# An antibody Fv against ribosomal protein uL29, one variant at a time

Our target was the bacterial large ribosomal subunit protein uL29: MTIEEVRKLSDKDLAQKVYELKGDLLSLRFQAKAGQLDNGAKITACRKDIARCLTVENERKAAAKEAAAK

Our starting antibody Fv was this: VH: QVQLVQSGAEVKKPGSSVKVSCKASGGSFSESTISWVRQAPGQGLEYLGWIRVFYRRTKYNEKFKGRVTITADKSTSTAYMELSSLRSEDTAVYYCARGDDGLSLSQPFQYWGQGTMVTVSS VL: DVVMTQSPLSLPVTLGQPASISCRSSQSLDPDEYLTDLYWFQQRPGQSPRRLIYKFSNRDSGVPDRFSGSGSGTDFTLKISRVEAEDVGVYYCMQSKLGDYTFGQGTKLEIK

Predicted starting complex, target first:
Amino acid sequence: MTIEEVRKLSDKDLAQKVYELKGDLLSLRFQAKAGQLDNGAKITACRKDIARCLTVENERKAAAKEAAAK
Amino acid sequence: QVQLVQSGAEVKKPGSSVKVSCKASGGSFSESTISWVRQAPGQGLEYLGWIRVFYRRTKYNEKFKGRVTITADKSTSTAYMELSSLRSEDTAVYYCARGDDGLSLSQPFQYWGQGTMVTVSS
Amino acid sequence: DVVMTQSPLSLPVTLGQPASISCRSSQSLDPDEYLTDLYWFQQRPGQSPRRLIYKFSNRDSGVPDRFSGSGSGTDFTLKISRVEAEDVGVYYCMQSKLGDYTFGQGTKLEIK
């Protein structure tokens, strides 16, 4: 996912995406421990997608906090 | 255009297993979630489980705990549902379904397979 | 576990008249709550199910605007403003919470 794609998500869809990706990351980590994962590329991609989603969530929280302080 | 084509009807004995296939075309199979639903004759719809193909992550309806296994083969764009320890009450049409291509799991069941009749009889 | 209860289970309707199908959940389903959604499906005789409504009230592409979904809390409604012959079939609601799905038992719509 790109940051532009992530920015198109509503607050609800973004939270749901973070939930999904965290579950996916856990599954990939179990697969790696069981020797069922070729390399860490999927784990790295999943972590980066989570980070992009959290970045957008934090931007939105910061914007909401600034608006409330006015 | 997304299409889901399922394997043919099966007749099984109690205690055996069945494995239904669901071949997808159109869209990105590896980025999809494939869900499974069944319908006993004259009855309603019942959710079984799903797989997120890229991550090989599954979730199952607790009612079927330990009896349902969902897998996917990316090389053939095919998902599978296996139901073990079959009983007569497992007689049903089994459907696969695929959600929207995109970013959200919350858009399930947009595309449906034609159904696979599984009959469990002694 | 969320239980979805539909009423009526059988709904005879005169062509051209409105129809209303009720779906009640055992737990509140809030449109603004994370990971919580409601769907409506149509199954015509001899066919696979078809999604009509997603995320409580959004019509899928190709679904006529005579279909609408509404409701909040535990009570949800699918309305058909003017029933047509092609609307014969069974209608299911379905809840989604945290990637788990539960269907209602279905409502069979018939033409009188």

The site lay mostly on the target's helices. VL loops met Lys12, Asp13, Ala15, Gln16 and Tyr19, CDR-H3 reached Lys17 and the N-terminus, and CDR-H2 covered a patch around Asp24, Leu28 and Lys42.

I'll mark binder residues VH or VL, numbered sequentially along each chain; unmarked residues are the target's. Each variant was built on, and compared with, the best design so far, the template. All structures and outcomes were computed, with no experiment behind them.

## 1. VH Y55G + VH L105I

In CDR-H2, VH Tyr55 lay against Asp24, Leu28 and Cys46, its backbone hydrogen-bonded to Gln31. In CDR-H3, VH Leu105 grazed Gln16 and Glu20. My guess from the prediction is that this pair weakened binding. The complex could not be modelled reliably, leaving the cause open.

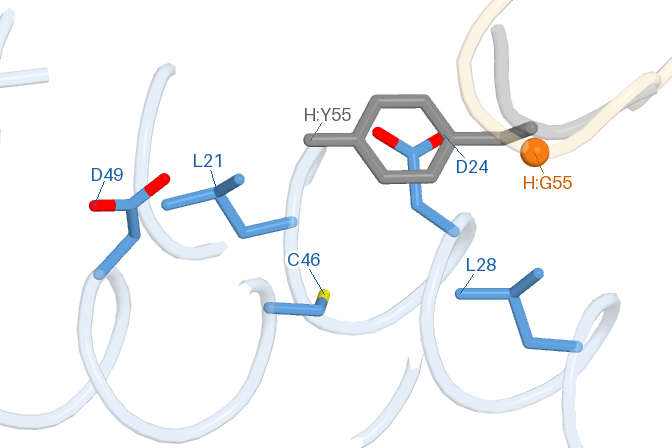
VH Y55G, old side chain gray and new residue orange, with target Asp24, Leu28 and Cys46 in blue. Dashes in these pictures mark polar contacts in a single prediction; the text follows the consensus of the predictions, so the two can differ.

## 2. VL L98M

VL Leu98, in CDR-L3, rested on Tyr19. Next to the template, the variant was predicted to bind about equally well. Methionine kept that contact, so either hydrophobic side chain apparently suited the ring.

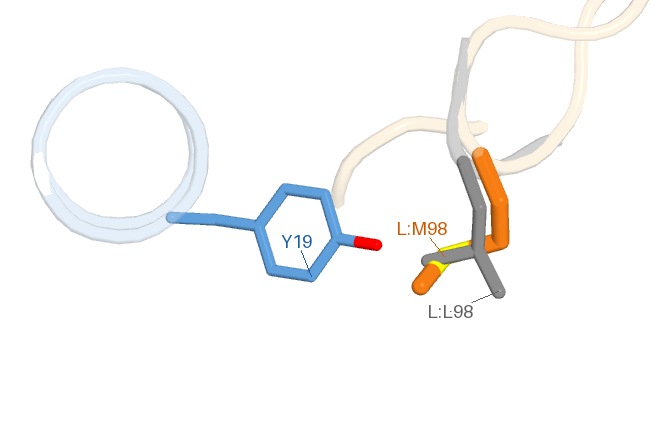
VL L98M beside target Tyr19.

## 3. VH L103F

VH Leu103, in CDR-H3, touched Met1 and Glu5, with a backbone hydrogen bond to Lys17. The modelled grip neither tightened nor loosened appreciably. Phenylalanine lost that bond but leaned on Met1 and Lys17, while VL Tyr34 picked up Tyr19. Perhaps gains and losses cancelled.

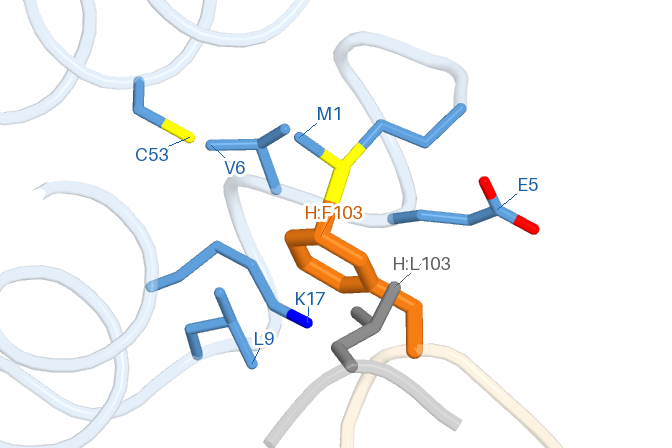
VH L103F with target Met1, Glu5 and Lys17.

## 4. VH Y55L + VL D37N

VH Tyr55 covered Asp24, Leu28 and Cys46, and VL Asp37, in CDR-L1, formed a salt bridge with Lys12. Adding these mutations was expected to make binding far weaker. No dependable binding geometry emerged. Removing the charge opposite Lys12 may have hurt, but neither mutation was tested alone.

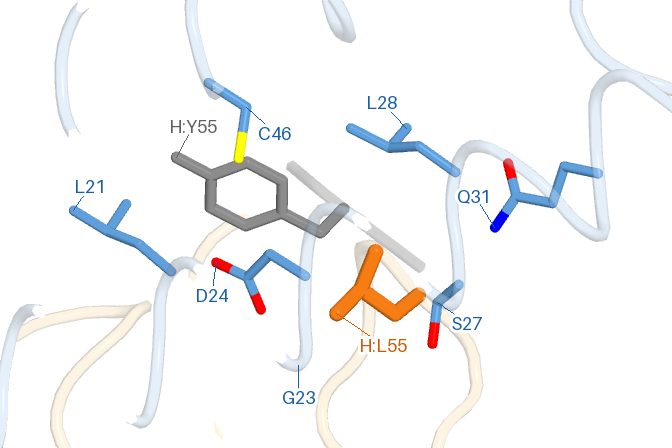
VH Y55L with target Asp24, Leu28, Gln31 and Cys46.

## 5. VL Y34P

VL Tyr34, in CDR-L1, sat against Lys12 and Ala15. My reading of the prediction is that proline strengthened binding. It touched Ala15 and Gln16, and its ring, which restricts the backbone, may have steadied the loop against the helix. This variant became the template.

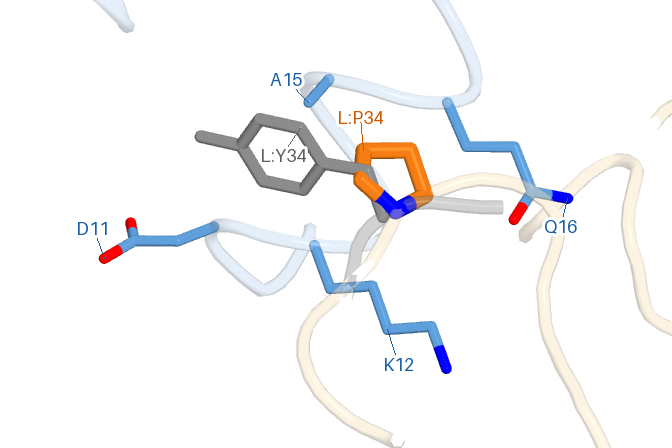
VL Y34P with target Lys12, Ala15 and Gln16.

## 6. VH F54Y

VH Phe54, in CDR-H2, lay along Lys42 and hydrogen-bonded to it through the backbone. Compared with the template, the variant bound about as well in the model. Both contacts survived, suggesting that the added hydroxyl contributed little.

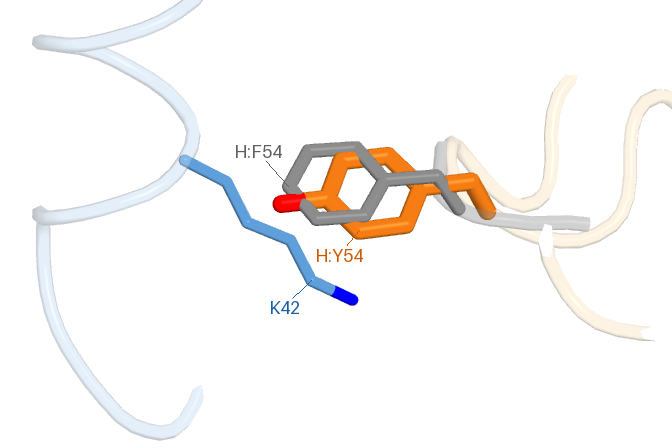
VH F54Y beside target Lys42.

## 7. VH R57Y + VH S106D

VH Arg57, in CDR-H2, lay across Gly23, Asp24 and Ser27, salt-bridged Asp24 and hydrogen-bonded to Glu20's backbone. VH Ser106, in CDR-H3, hydrogen-bonded to Gln16. The predicted grip loosened sharply, and the Fv could not be placed with confidence. Both mutations made the binder more negative, plausibly a poor match for Glu20 and Asp24.

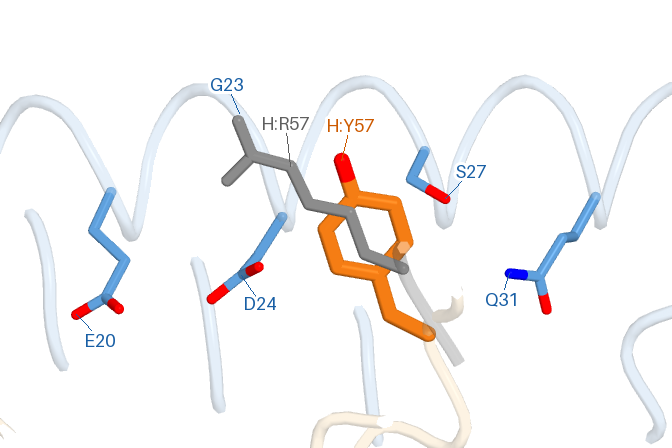
VH R57Y with target Glu20, Gly23, Asp24 and Ser27.

## 8. VH R57N

Here VH Arg57, with its bonds to Asp24 and Glu20, changed alone. Adding this mutation made computed binding weaker. Asparagine still touched Asp24 and Ser27, but a hydrogen bond replaced the salt bridge and the Glu20 bond disappeared. VH Arg56 also lost hydrogen bonds to Gln31 and Gln36. Arginine's reach and charge probably both helped.

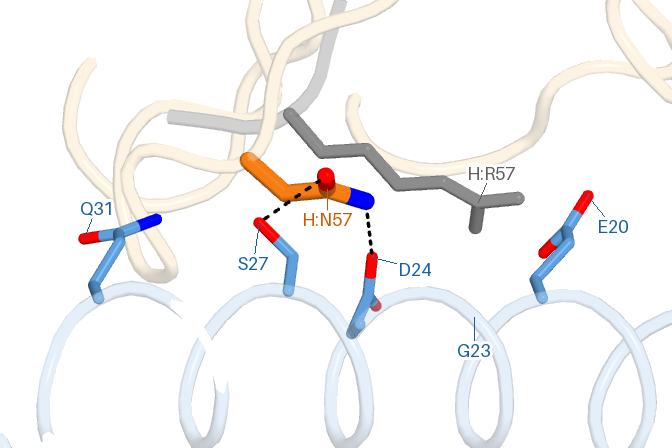
VH R57N with target Glu20, Asp24 and Ser27.

## 9. VH Y55S

VH Tyr55 still covered Asp24, Leu28 and Cys46. Going by the model, I'd say serine strengthened binding. It gave up Cys46 but hydrogen-bonded to Asp24 and added a backbone bond to Ser27, while VH Phe54 reached Leu28. A small hydroxyl-bearing side chain may have let the loop settle, outweighing hydrogen bonds lost by VH Arg56 and VH Arg57. This became the template.

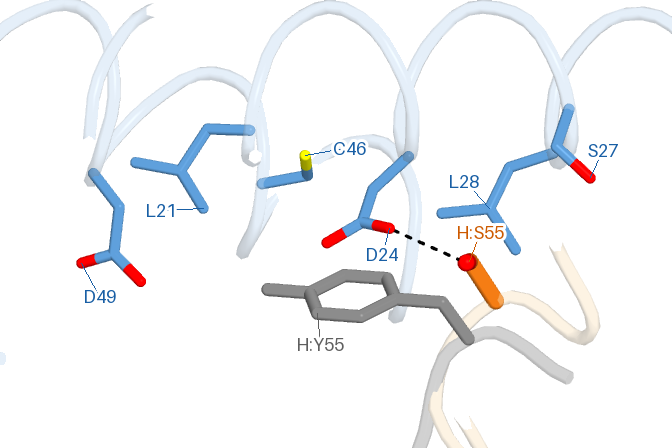
VH Y55S with target Asp24, Ser27 and Leu28.

## 10. VH F54N

VH Phe54 now touched both Leu28 and Lys42. Beside the template, the variant was predicted to bind far worse. Asparagine kept only the backbone bond to Lys42, and VH Ser55 lost its bond to Ser27, although VH Leu103 gained Asp13. A small amide presumably could not replace the ring's broad nonpolar surface.

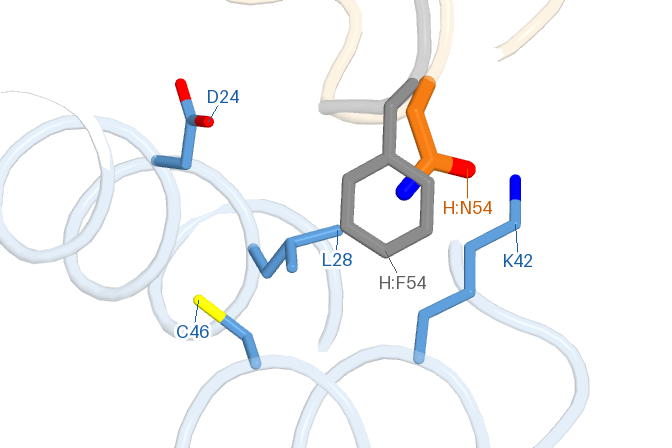
VH F54N with target Leu28 and Lys42.

## 11. VH S55N

VH Ser55 touched Leu28 and hydrogen-bonded to Asp24, Ser27 and Gln31. The computed grip loosened greatly. No trustworthy arrangement emerged to explain why, but I suspect the larger amide, though polar, could not reproduce serine's fit.

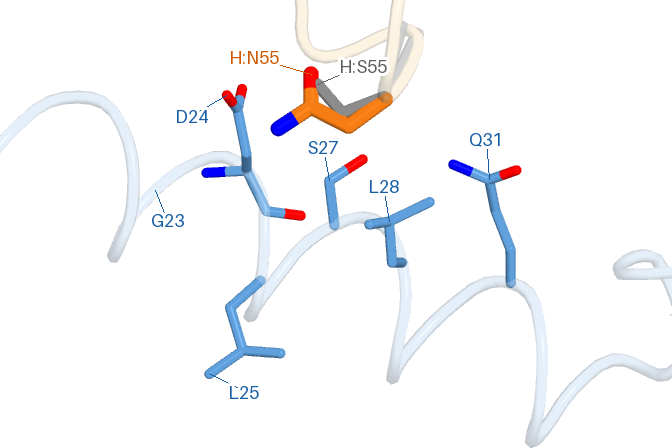
VH S55N, laid onto the template's pose, with target Asp24, Ser27, Leu28 and Gln31.

## 12. VL P34D

In this template, VL Pro34 rested on Ala15. Introducing aspartate was expected to make binding weaker. It only brushed Ala15 and Gln16; elsewhere, VH Ser55 again lost Ser27 and VH Leu103 gained Asp13. A more flexible, charged residue probably suited alanine's methyl group less well.

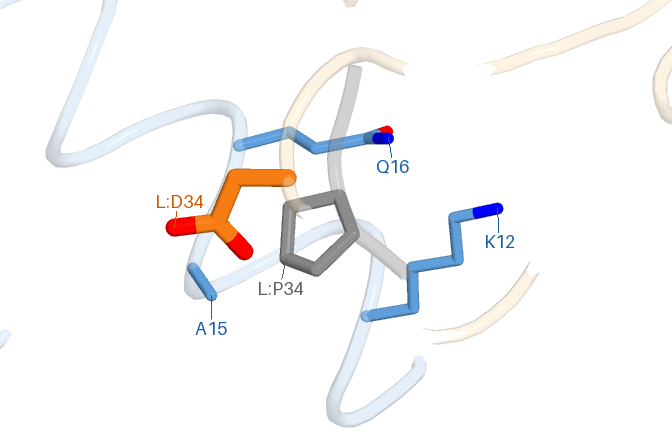
VL P34D with target Lys12, Ala15 and Gln16.

## 13. VH L105Y

VH Leu105 made only glancing contact with Leu9, Asp13 and Glu20. My guess from the computation is that tyrosine left binding essentially unchanged. It settled against Leu9, apparently too small a gain to matter, and the template stayed.

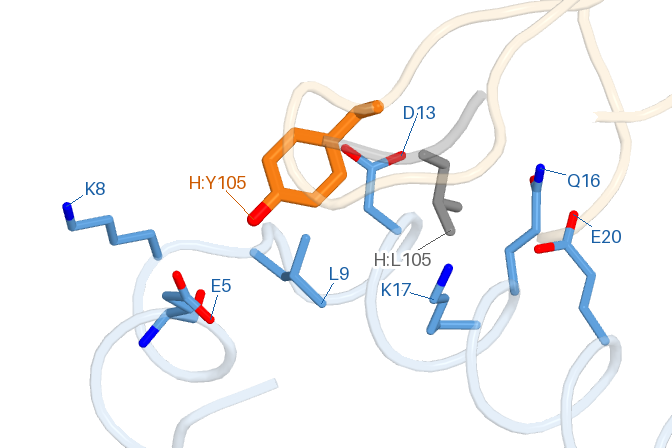
VH L105Y with target Leu9, Asp13 and Glu20.

## 14. VL E33Q + VL L35G

In CDR-L1, VL Glu33 skimmed Lys12, while VL Leu35 lay against Gln16 and Tyr19, its backbone hydrogen-bonded to Gln16. Next to the template, the variant was predicted to bind better, and took its place. Glutamine still skimmed Lys12, and glycine kept only the backbone bond. Those contacts did not explain the gain, and neither mutation could be credited alone.

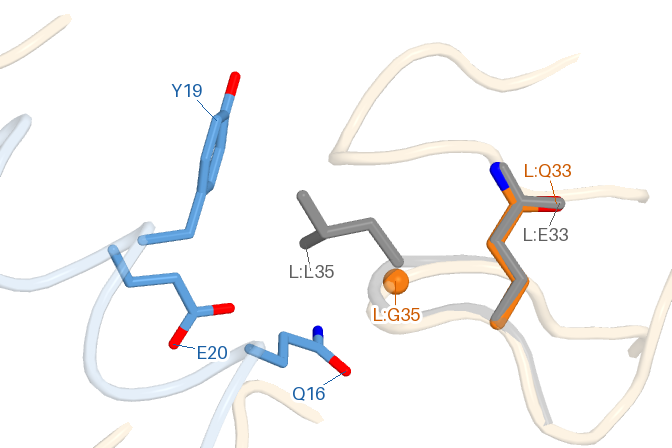
VL E33Q + VL L35G with target Gln16, Tyr19 and Glu20.

## 15. VH F54L + VH L103K

VH Phe54 spanned Leu28 and Lys42, and VH Leu103 touched Glu5. The modelled grip loosened. The new leucine touched only Lys42, the lysine found no lasting partner, and VH Asp101 and VH Gly102 lost backbone bonds to Lys17. Losing the ring, placing a positive charge near Lys17, or both could have been responsible.

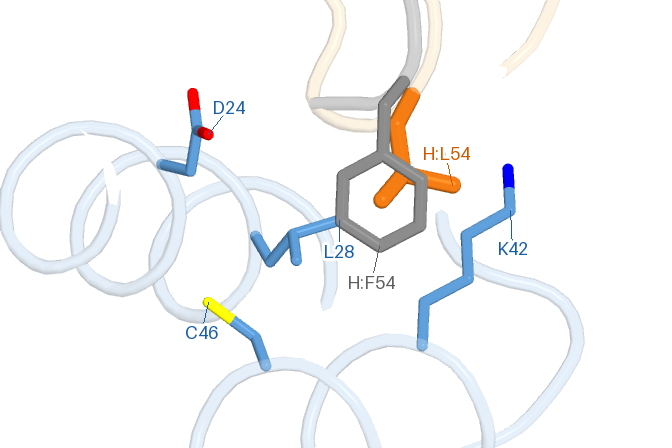
VH F54L with target Leu28 and Lys42.

## 16. VH S106G + VL T36Y

VH Ser106 by now had no consistent partner, and VL Thr36, in CDR-L1, made a backbone hydrogen bond to Lys12. Adding the pair made predicted binding weaker. Contacts at both positions were unchanged, but VH Leu105 lost Lys17. Glycine may have relaxed CDR-H3, though its effect could not be separated from tyrosine's.

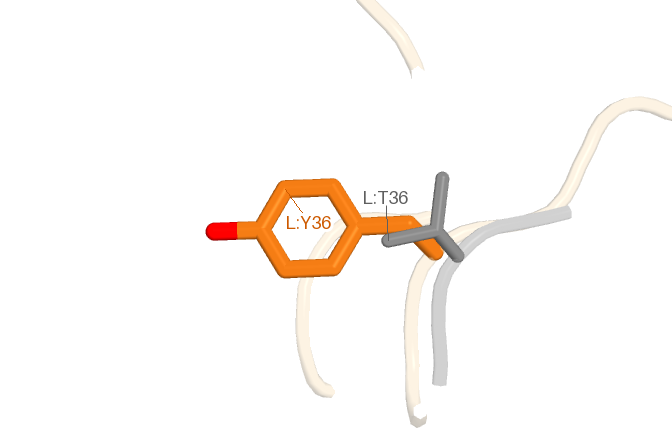
VL T36Y, with no target residue near enough to draw.

## What the predictions favored

The best design carried VH Y55S + VL E33Q + VL Y34P + VL L35G: VH: QVQLVQSGAEVKKPGSSVKVSCKASGGSFSESTISWVRQAPGQGLEYLGWIRVFSRRTKYNEKFKGRVTITADKSTSTAYMELSSLRSEDTAVYYCARGDDGLSLSQPFQYWGQGTMVTVSS VL: DVVMTQSPLSLPVTLGQPASISCRSSQSLDPDQPGTDLYWFQQRPGQSPRRLIYKFSNRDSGVPDRFSGSGSGTDFTLKISRVEAEDVGVYYCMQSKLGDYTFGQGTKLEIK

It was predicted to bind far better than the start, with moderate confidence in its interface.

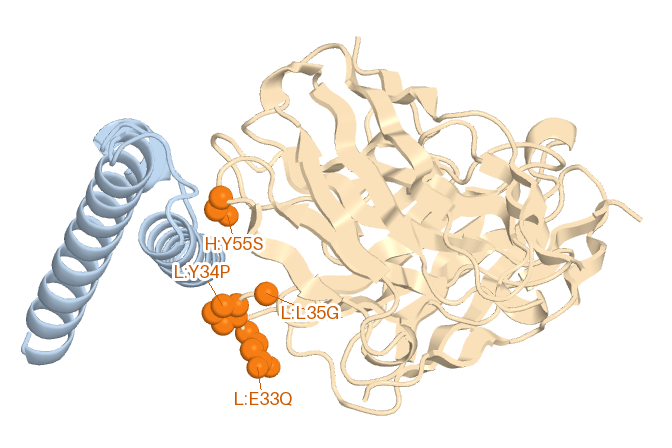
The whole final complex, target pale blue and binder pale orange, with side chains that differ from the start as orange spheres.

So what did this target want? Around Asp24, Leu28 and Lys42, the predictions favored an aromatic ring at VH 54, a small serine at VH 55 and arginine at VH 57. In the final model, VH Arg57 lay on Gly23 and Ser27, while VH Arg52, never varied, supplied the salt bridges to Glu20 and Asp24.

From Lys12 to Tyr19, they favored proline at VL 34, with glutamine at VL 33 and glycine at VL 35 as a pair. CDR-L1 held Lys12 and Gln16 through backbone hydrogen bonds, and CDR-H3 held Lys17 likewise. VL Asp37 and VL Lys55 complemented the charges of Lys12 and Asp13. VL 98, VH 103 and VH 105 each tolerated another bulky, largely nonpolar side chain.

The predictions argued against asparagine at VH 54, 55 or 57, and aspartate at VL 34. They favored a binder that fitted these helices closely, with backbone hydrogen bonds, matched charges and a ring spanning Leu28 and Lys42.